The target was a DUF3203 family protein from Gammaproteobacteria, with the sequence: MARKHFEHYEAISSAVPADDAFEAVIAVKRRDSDENAHVIKVANGRRYDLASEADVAAEAALTKVREVSDDGELIWEENAV

The starting antibody Fv, numbered sequentially along its heavy chain (HC) and light chain (LC), was: VH: QVQLKESGPGLVAPSQSLSITCTVSGFSLTDHHVHWVRQPPGKGLEWLGMMTAFGDTSYNSALKSRLSISKDNSKSQVFLKMNSLQTDDTAMYYCASEHPVSDWVIRYWGQGTSVTVSS VL: DIVMTQSPSSLAMSVGQKVTMNCKSSQSLFLEAKNKNYLAWYQQKPGQSPKLLIYFASNRESGVPDRFIGSGSGTDFTLTISSVEAEDLADYFCQQTINYPLTFGGGTKVEIK

This is the structural model for those sequences.
């Protein structure tokens, strides 16, 4: 898992269960909030057999996030997946 | 410094529900995953499930139908509920923390709370 | 689920002797993308909670004495205590950290003669 800081948000790469597999996600949270993060699927919703594989894919995706919008959506680097 | 402390009922009758509260300090529940692990007397460790920093849950599939994990971030509390207890649910129950930007490892453990299921 | 098998179930050693215990997993714990084995070791002294000793198969947690040595790769892992001390009386558990559900080995009880 990795963490990246933006102006109003912080973002964390992670993995979540999806049936008997796992999906790569980025969780975005407003800075200094005690509310839970908003979870966004990445890597085109691909499923992984191992949670750690999904997490590696999520880390790679997080490196390609340029910004987080005011409403908590990911803005990607040009040519990102 | 990171600390976790479990608080539970001690004794529970068969077929009743168990509720345990994990109170944490030294970190935010929005920054760490919290795991629940139990250990029957004289036996090994069994992972029950987790509450992620994001509010998602994951459960041991063998126990999933009986388990519920929730949290209150502002109170720094994580809650375990287990339904339909039987005598083989007698164990020490632990909450433990994992940093989300971490080595995929449970690093800090509470002292545990003993739960006995007996009539 | 990934099954973790530890051996021996118990052993007894004199102070200063070398202790070796093994952990086997039902599938590889090696993640090529990270070049790491997702295996942890825990110590549990009588009446106490588990304490992390080793993560990623061979990395000692902060404050863990140098006598605790983790090694191995893939499906076969070893925890070695190079010169056992009286305070090392404990149960030792391995845990895979590569997938959910997280699963533990059955443990090795180390006794001091």
């Amino acid at each position: 898992m990795a963490r990246k800081h933006f102006e109003h948000y912080e973002a964390i790469s992670s993995a979540v269960p999806a049936d008997d597999a796992f999906e790569a996600v980025i969780a975005v949270k407003r800075r200094d909030s005690d509310e839970n993060a908003h979870v966004i699927k990445v890597a085109n919703g691909r499923r992984y057999d191992l949670a750690s594989e999904a997490d590696v894919a999520a880390e790679a995706a997080l490196t390609k996030v340029r910004e987080v919008s005011d409403d908590g959506e990911l803005i990607w680097e040009e040519n990102a997946v | 410094q990171v600390q976790l402390k479990e608080s539970g009922p001690g004794l529970v009758a068969p077929s009743q529900s168990l509720s345990i509260t994990c109170t944490v300090s030294g970190f935010s529940l929005t920054d760490h995953h919290v795991h629940w692990v139990r250990q029957p007397p004289g036996k090994g460790l069994e992972w029950l499930g987790m509450m992620t920093a994001f509010g998602d849950t994951s459960y041991n599939s063998a126990l999933k139908s009986r388990l519920s994990i929730s949290k209150d971030n502002s109170k720094s509390q994580v809650f375990l509920k287990m339904n339909s207890l039987q005598t083989d649910d007698t164990a020490m129950y632990y909450c433990a923390s994992e940093h989300p930007v971490s080595d995929w490892v449970i690093r800090y453990w509470g002292q545990g709370t003993s739960v006995t299921v007996s009539s | 689920d990934i099954v973790m098998t530890q051996s021996p179930s118990s052993l007894a050693m004199s102070v200063g002797q070398k202790v070796t215990m093994n952990c086997k997993s039902s599938q590889s714990l090696f993640l090529e993308a990270k070049n790491k084995n997702y295996l942890a070791w825990y110590q549990q002294k009588p009446g106490q909670s588990p304490k992390l000793l080793i993560y990623f198969a061979s990395n000692r947690e902060s404050g863990v004495p140098d006598r605790f040595i983790g090694s191995g790769s893939g499906t076969d892992f070893t925890l070695t205590i190079s010169s056992v001390e009286a305070e090392d009386l404990a149960d030792y558990f391995c845990q895979q950290t590569i997938n959910y559900p997280l699963t533990f080995g059955g443990g090795t009880k180390v006794e001091i003669k």

All structures here were modeled, and every effect on binding should be read as a prediction rather than a measurement.

Introducing isoleucine in place of HC Phe54 and phenylalanine in place of LC Ile98 gave far looser predicted binding than the starting design, which served as the baseline. HC Phe54, in CDR-H2, had lain across target strand residues Ile12, Ser14, Ala27 and Val39, while LC Ile98, in CDR-L3, had rested on target Leu50. A branched side chain may have covered the strands less well than a flat ring, but the design could not be placed reliably on the target.

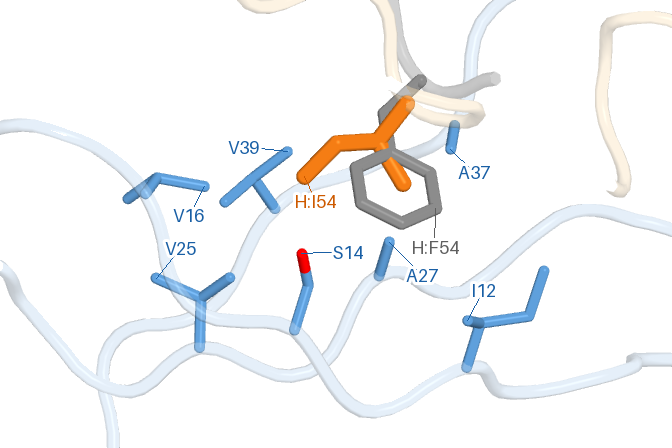
Isoleucine in place of HC Phe54 near target Ile12, Ser14, Ala27 and Val39, with the old side chain gray, the new one orange and target residues blue. Here and below, any dashes link polar atoms that lie close in one sampled model; only those that persist from model to model count as bonds in the text.

With histidine in place of LC Lys34 and tyrosine in place of LC Asn99, the binder was predicted to underperform the baseline by a wide margin. The CDR-L1 lysine had touched target Val56 and formed a salt bridge with Glu59. The CDR-L3 asparagine had fitted against target Phe22 and Leu50 and hydrogen-bonded to the Ala51 backbone, a niche perhaps too small for tyrosine. No dependable pose emerged to confirm this.

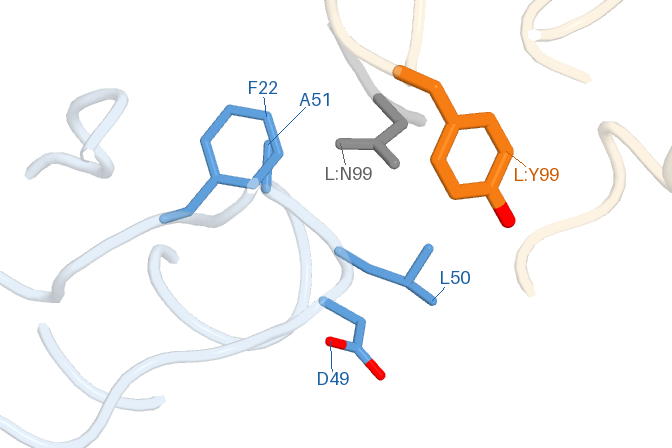
Tyrosine in place of LC Asn99, beside target Phe22, Leu50 and Ala51.

After histidine was put in place of HC Phe54 and serine in place of LC Lys34, the modeled interface was plausibly much less stable. Histidine kept a ring but brought polarity to a largely nonpolar patch, and serine lacked the lysine's reach along the target helix. The binding mode became uncertain, and either swap could have been responsible.

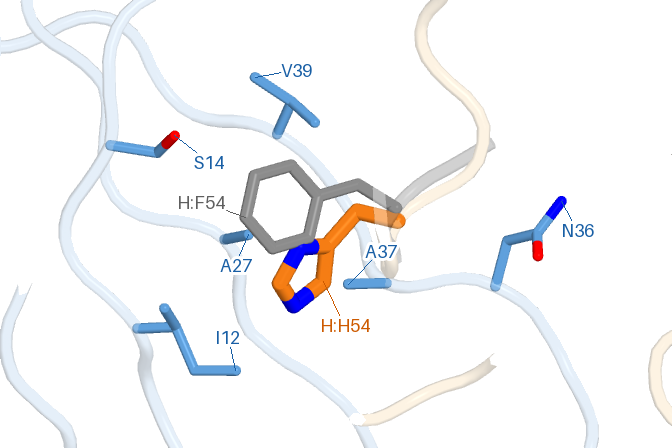
Histidine in place of HC Phe54, laid onto the earlier design's pose near target Ile12, Ser14, Ala27 and Val39.

For tyrosine in place of HC Gly55 and phenylalanine in place of LC Leu31, predicted binding deteriorated sharply. The CDR-H2 glycine had only grazed target Asn36, and the CDR-L1 leucine had leaned on target Ser52. Added bulk or lost glycine flexibility may have mattered, although the model offered no trustworthy arrangement to inspect.

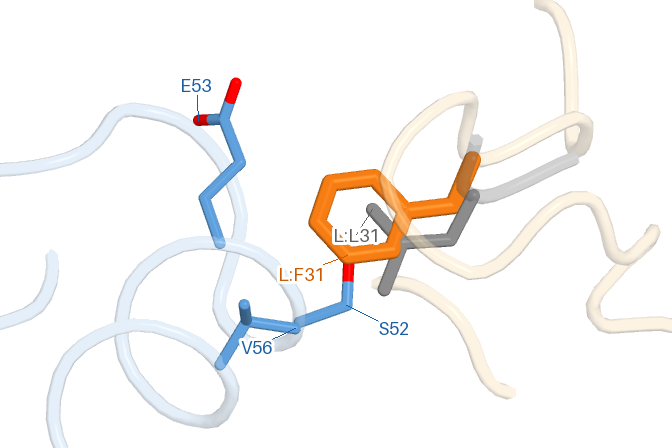
Phenylalanine in place of LC Leu31, near target Ser52, Glu53 and Val56.

A design with tyrosine in place of both HC His32 and HC Trp104 was expected to come out ahead, and it became the baseline. In CDR-H3, HC Tyr104 kept the tryptophan's packing on target Ala51, Ser52 and Asp55, but hydrogen-bonded to the Ala51 backbone instead of Asp55. In CDR-H1, HC Tyr32 brushed target Met1 and Arg3, where histidine had made no lasting contact. HC Phe54 also reached target Val16. An aromatic with a polar tip seemed to suit the helix, though the gain belonged to the pair.

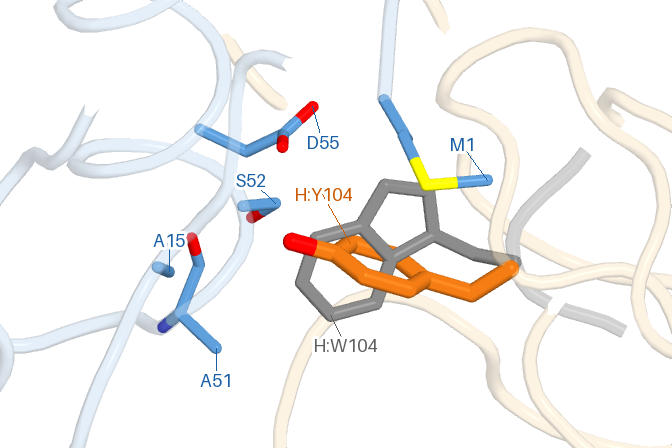
Tyrosine in place of HC Trp104, beside target Ala51, Ser52 and Asp55.

Introducing glutamate in place of HC Ser28 and tyrosine in place of HC Phe54 loosened predicted binding greatly. The CDR-H1 serine had made no steady contact, whereas the phenylalanine had sat among target Ser14, Val16, Ala27, Ala37 and Val39. No convincing pose remained. Three different replacements of HC Phe54 had now fared badly, each with a partner swap, suggesting a site that preferred a wholly nonpolar ring.

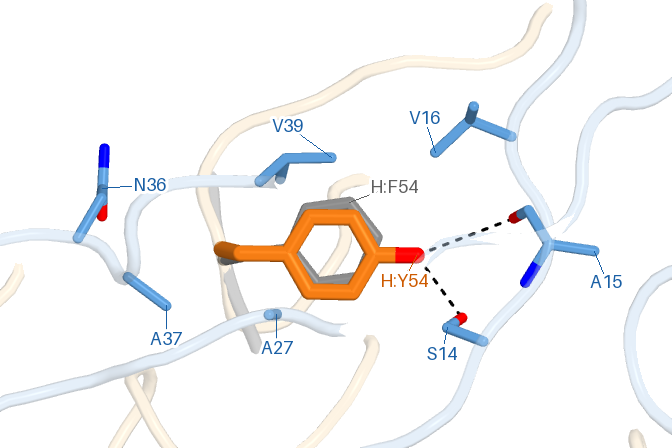
Tyrosine in place of HC Phe54, among target Ser14, Val16, Ala27, Ala37 and Val39.

With valine in place of LC Leu31 and aspartate in place of LC Asn99, the binder fell far short of the baseline in the prediction, and its placement was unresolved. Valine shortened a side chain that had touched target Ser52 and Glu53. Aspartate matched asparagine in size, but it could not donate a hydrogen bond to the target backbone and put negative charge near target Asp49.

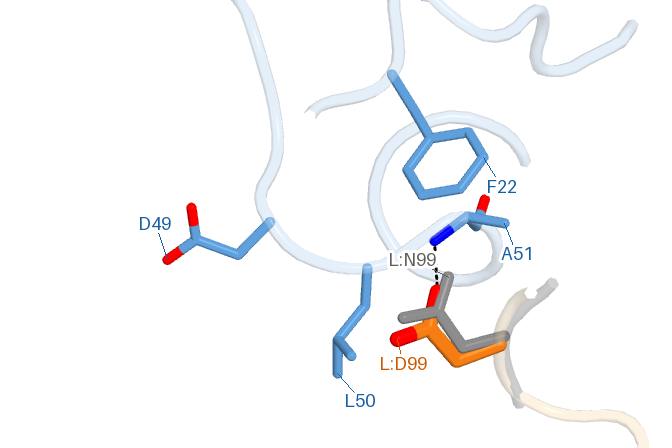
Aspartate in place of LC Asn99, near target Phe22, Asp49, Leu50 and Ala51.

The modeled interface with alanine in place of HC Thr30 and asparagine in place of HC Asp31 was plausibly far less stable. In CDR-H1, the threonine had hydrogen-bonded to target Lys29, and the aspartate had formed salt bridges with target Arg3 and Lys29. Removing both hydroxyl and charge probably left this basic patch poorly matched, but the new contacts could not be established.

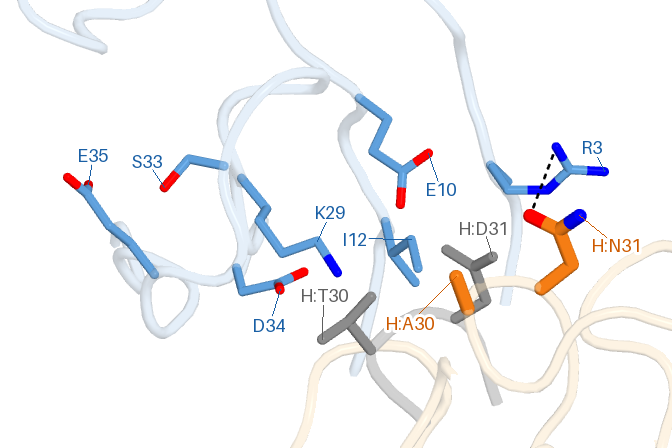
Alanine in place of HC Thr30 and asparagine in place of HC Asp31, near target Arg3, Glu10 and Lys29.

For glutamine in place of LC Leu31 and threonine in place of LC Lys34, predicted binding deteriorated relative to the baseline. The glutamine kept the packing on target Ser52 and Glu53 and added a hydrogen bond to Ser52, and HC Asp103 gained contact with target Met1. The threonine, however, lost the salt bridge to target Glu59 and scarcely reached Val56. The added contacts apparently did not make up for thinner nonpolar cover on the helix.

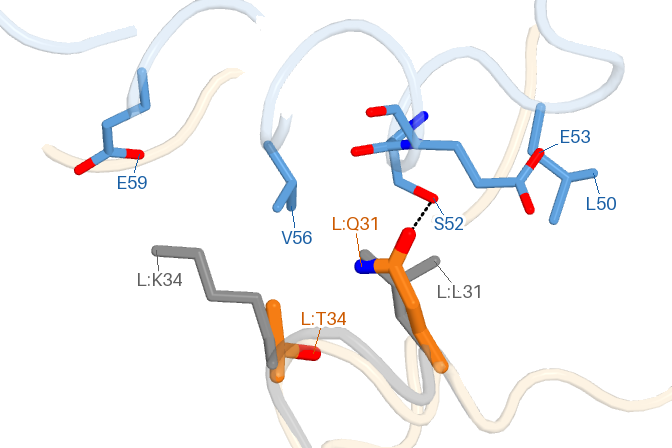
Glutamine in place of LC Leu31 and threonine in place of LC Lys34, along target Ser52, Glu53, Val56 and Glu59.

A design with isoleucine in place of HC Asp31 and histidine in place of LC Ile98 was expected to finish far behind the baseline. It put a hydrophobic group by target Arg3 and Lys29 and a polar ring by target Leu50. Both were plausible mismatches, and without a credible pose they could not be told apart.

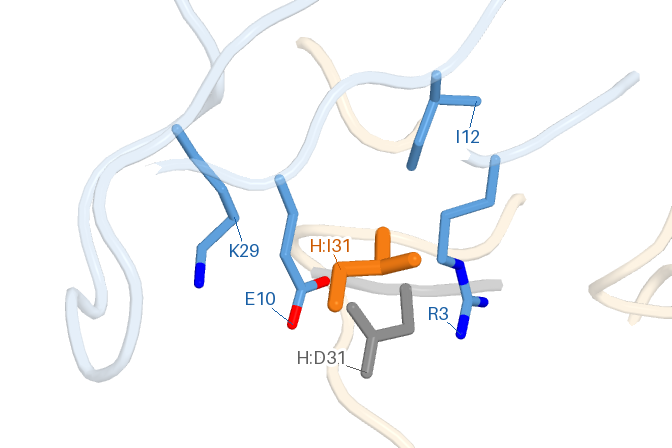
Isoleucine in place of HC Asp31, near target Arg3, Glu10 and Lys29.

Introducing glutamate in place of HC Asp31 and phenylalanine in place of HC Thr52 gave far tighter predicted binding, and both swaps joined the baseline. In CDR-H2, the threonine had made no consistent contact, whereas the new ring lay against target Pro17, a surface well suited to aromatics. HC Glu31 kept the packing and backbone hydrogen bond with target Arg3 and stayed near the like-charged Glu10, but lost both salt bridges. HC Thr30 lost its hydrogen bond to target Lys29, while LC Asn99 gained one to the target Asp49 backbone. Those salt bridges were evidently dispensable here, and the proline contact was a likely, though unisolated, source of the gain.

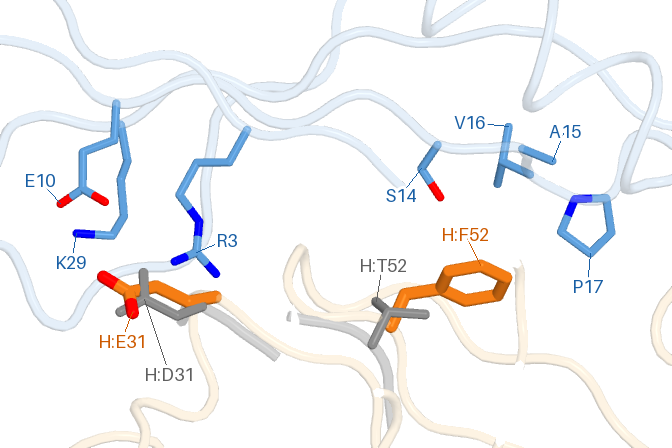
Glutamate in place of HC Asp31 and phenylalanine in place of HC Thr52, near target Arg3, Glu10, Pro17 and Lys29.

With isoleucine in place of LC Leu31 and leucine in place of LC Asn99, the binder was predicted to underperform severely, and no settled pose was found. Isoleucine changed the branching beside target Ser52, while leucine could not reproduce the asparagine's hydrogen bonds to the target backbone at Asp49 and Ala51. Together with the tyrosine and aspartate designs, this suggested that LC position 99 needed a small, neutral hydrogen-bond donor.

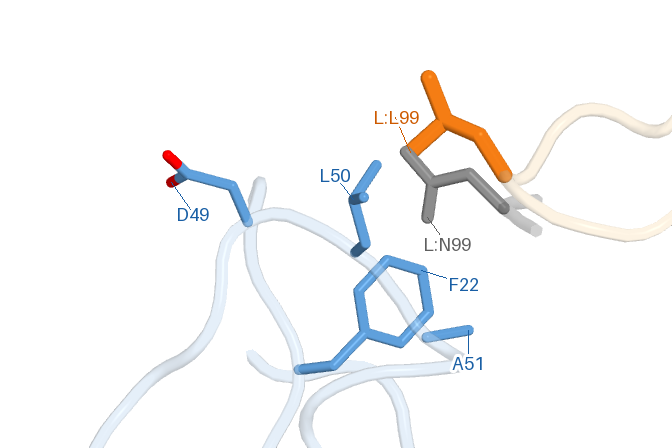
Leucine in place of LC Asn99, beside target Phe22, Asp49, Leu50 and Ala51.

With phenylalanine in place of LC Leu31 and asparagine in place of LC Ile98, the modeled interface was plausibly much less stable. The ring extended contact from target Ser52 to Glu53 and Val56. The asparagine kept the backbone hydrogen bonds to target Ser52 and added one from its side chain, but lost the packing on Leu50. The contacts did not readily explain so large a drop.

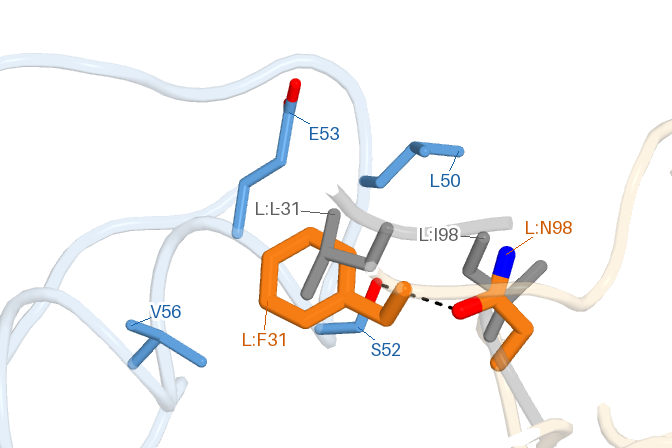
Phenylalanine in place of LC Leu31 and asparagine in place of LC Ile98, near target Leu50, Ser52, Glu53 and Val56.

For serine in place of HC Ala53 and leucine in place of LC Tyr100, predicted binding improved, and both were carried into the baseline. Like alanine, the CDR-H2 serine only skimmed target Ile12 and Asn36. The CDR-L3 leucine met target Phe22 and Ala51 as tyrosine had, so this nonpolar spot did not seem to require a ring. LC Asn99 lost its contact with target Phe22 and its hydrogen bond to Asp49. The improvement had no clear explanation in these contacts.

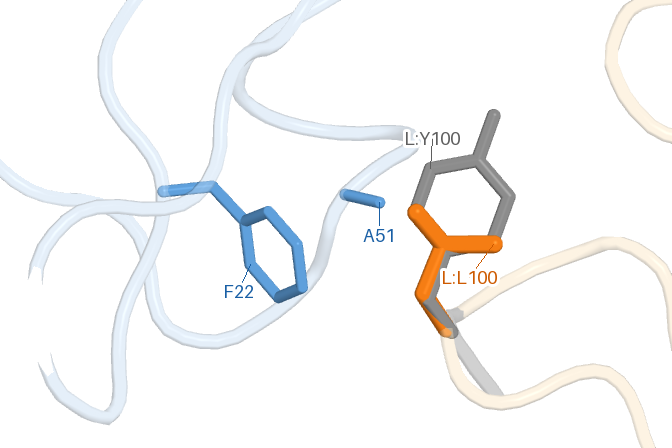
Leucine in place of LC Tyr100, against target Phe22 and Ala51.

A design with proline in place of LC Lys34 and valine in place of LC Ile98 was expected to come out about level with the baseline, which was retained. Proline gave up the salt bridge to target Glu59 but still packed on Val56, hinting that nonpolar contact mattered more than charge. Valine lost target Leu50 but preserved the backbone hydrogen bonds to Ser52. New contacts may have compensated: HC Asn73 with target Asp34, LC Leu31 with target Glu53, and a backbone hydrogen bond from LC Thr97 to target Ser52.

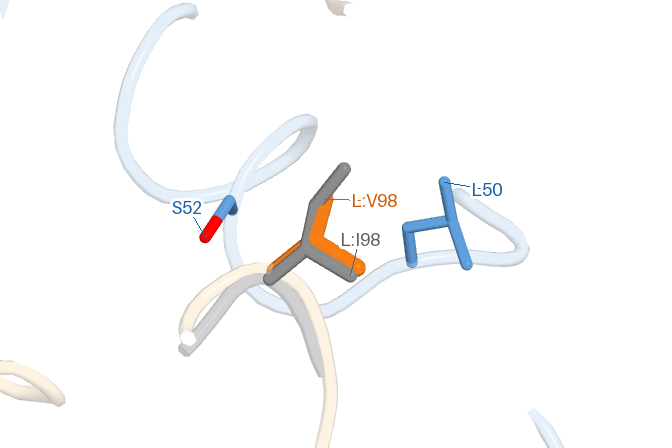
Valine in place of LC Ile98, beside target Leu50 and Ser52.

The best design overall, predicted to bind far better than the start and with a confidently modeled interface, carried HC Glu31, Tyr32, Phe52, Ser53 and Tyr104 and LC Leu100: VH: QVQLKESGPGLVAPSQSLSITCTVSGFSLTEYHVHWVRQPPGKGLEWLGMMFSFGDTSYNSALKSRLSISKDNSKSQVFLKMNSLQTDDTAMYYCASEHPVSDYVIRYWGQGTSVTVSS VL: DIVMTQSPSSLAMSVGQKVTMNCKSSQSLFLEAKNKNYLAWYQQKPGQSPKLLIYFASNRESGVPDRFIGSGSGTDFTLTISSVEAEDLADYFCQQTINLPLTFGGGTKVEIK

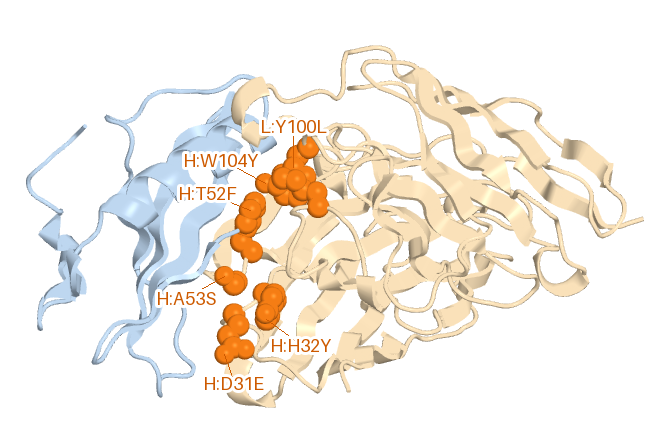
The whole final complex, with the target pale blue, the binder pale orange and side chains that differ from the start as orange spheres.

Because every swap came with a partner, the preferences at single positions remained inferences. On the heavy chain, the predictions favored phenylalanine at HC 54 over the target's Val16, Ala27, Ala37 and Val39, another at HC 52 against target Pro17, and tyrosine at HC 104 by target Ala51 and Asp55. Near target Arg3, they favored an acidic residue at HC 31, even without salt bridges, and tyrosine at HC 32. Framework residues HC Lys71 and Asn73, never varied, hydrogen-bonded to target Asn36.

On the light chain, they favored leucine at LC 31 against target Ser52 and a side chain at LC 34 that packed on target Val56. CDR-L3 fared best with isoleucine or valine at LC 98, its backbone bonded to target Ser52, asparagine at LC 99 bonded to the target Ala51 backbone, and leucine at LC 100 against target Phe22. They weighed against replacing HC Phe54, LC Leu31 or LC Asn99, neutralizing HC 31, placing rings or polar groups at LC 98, and trading nonpolar packing for extra hydrogen bonds.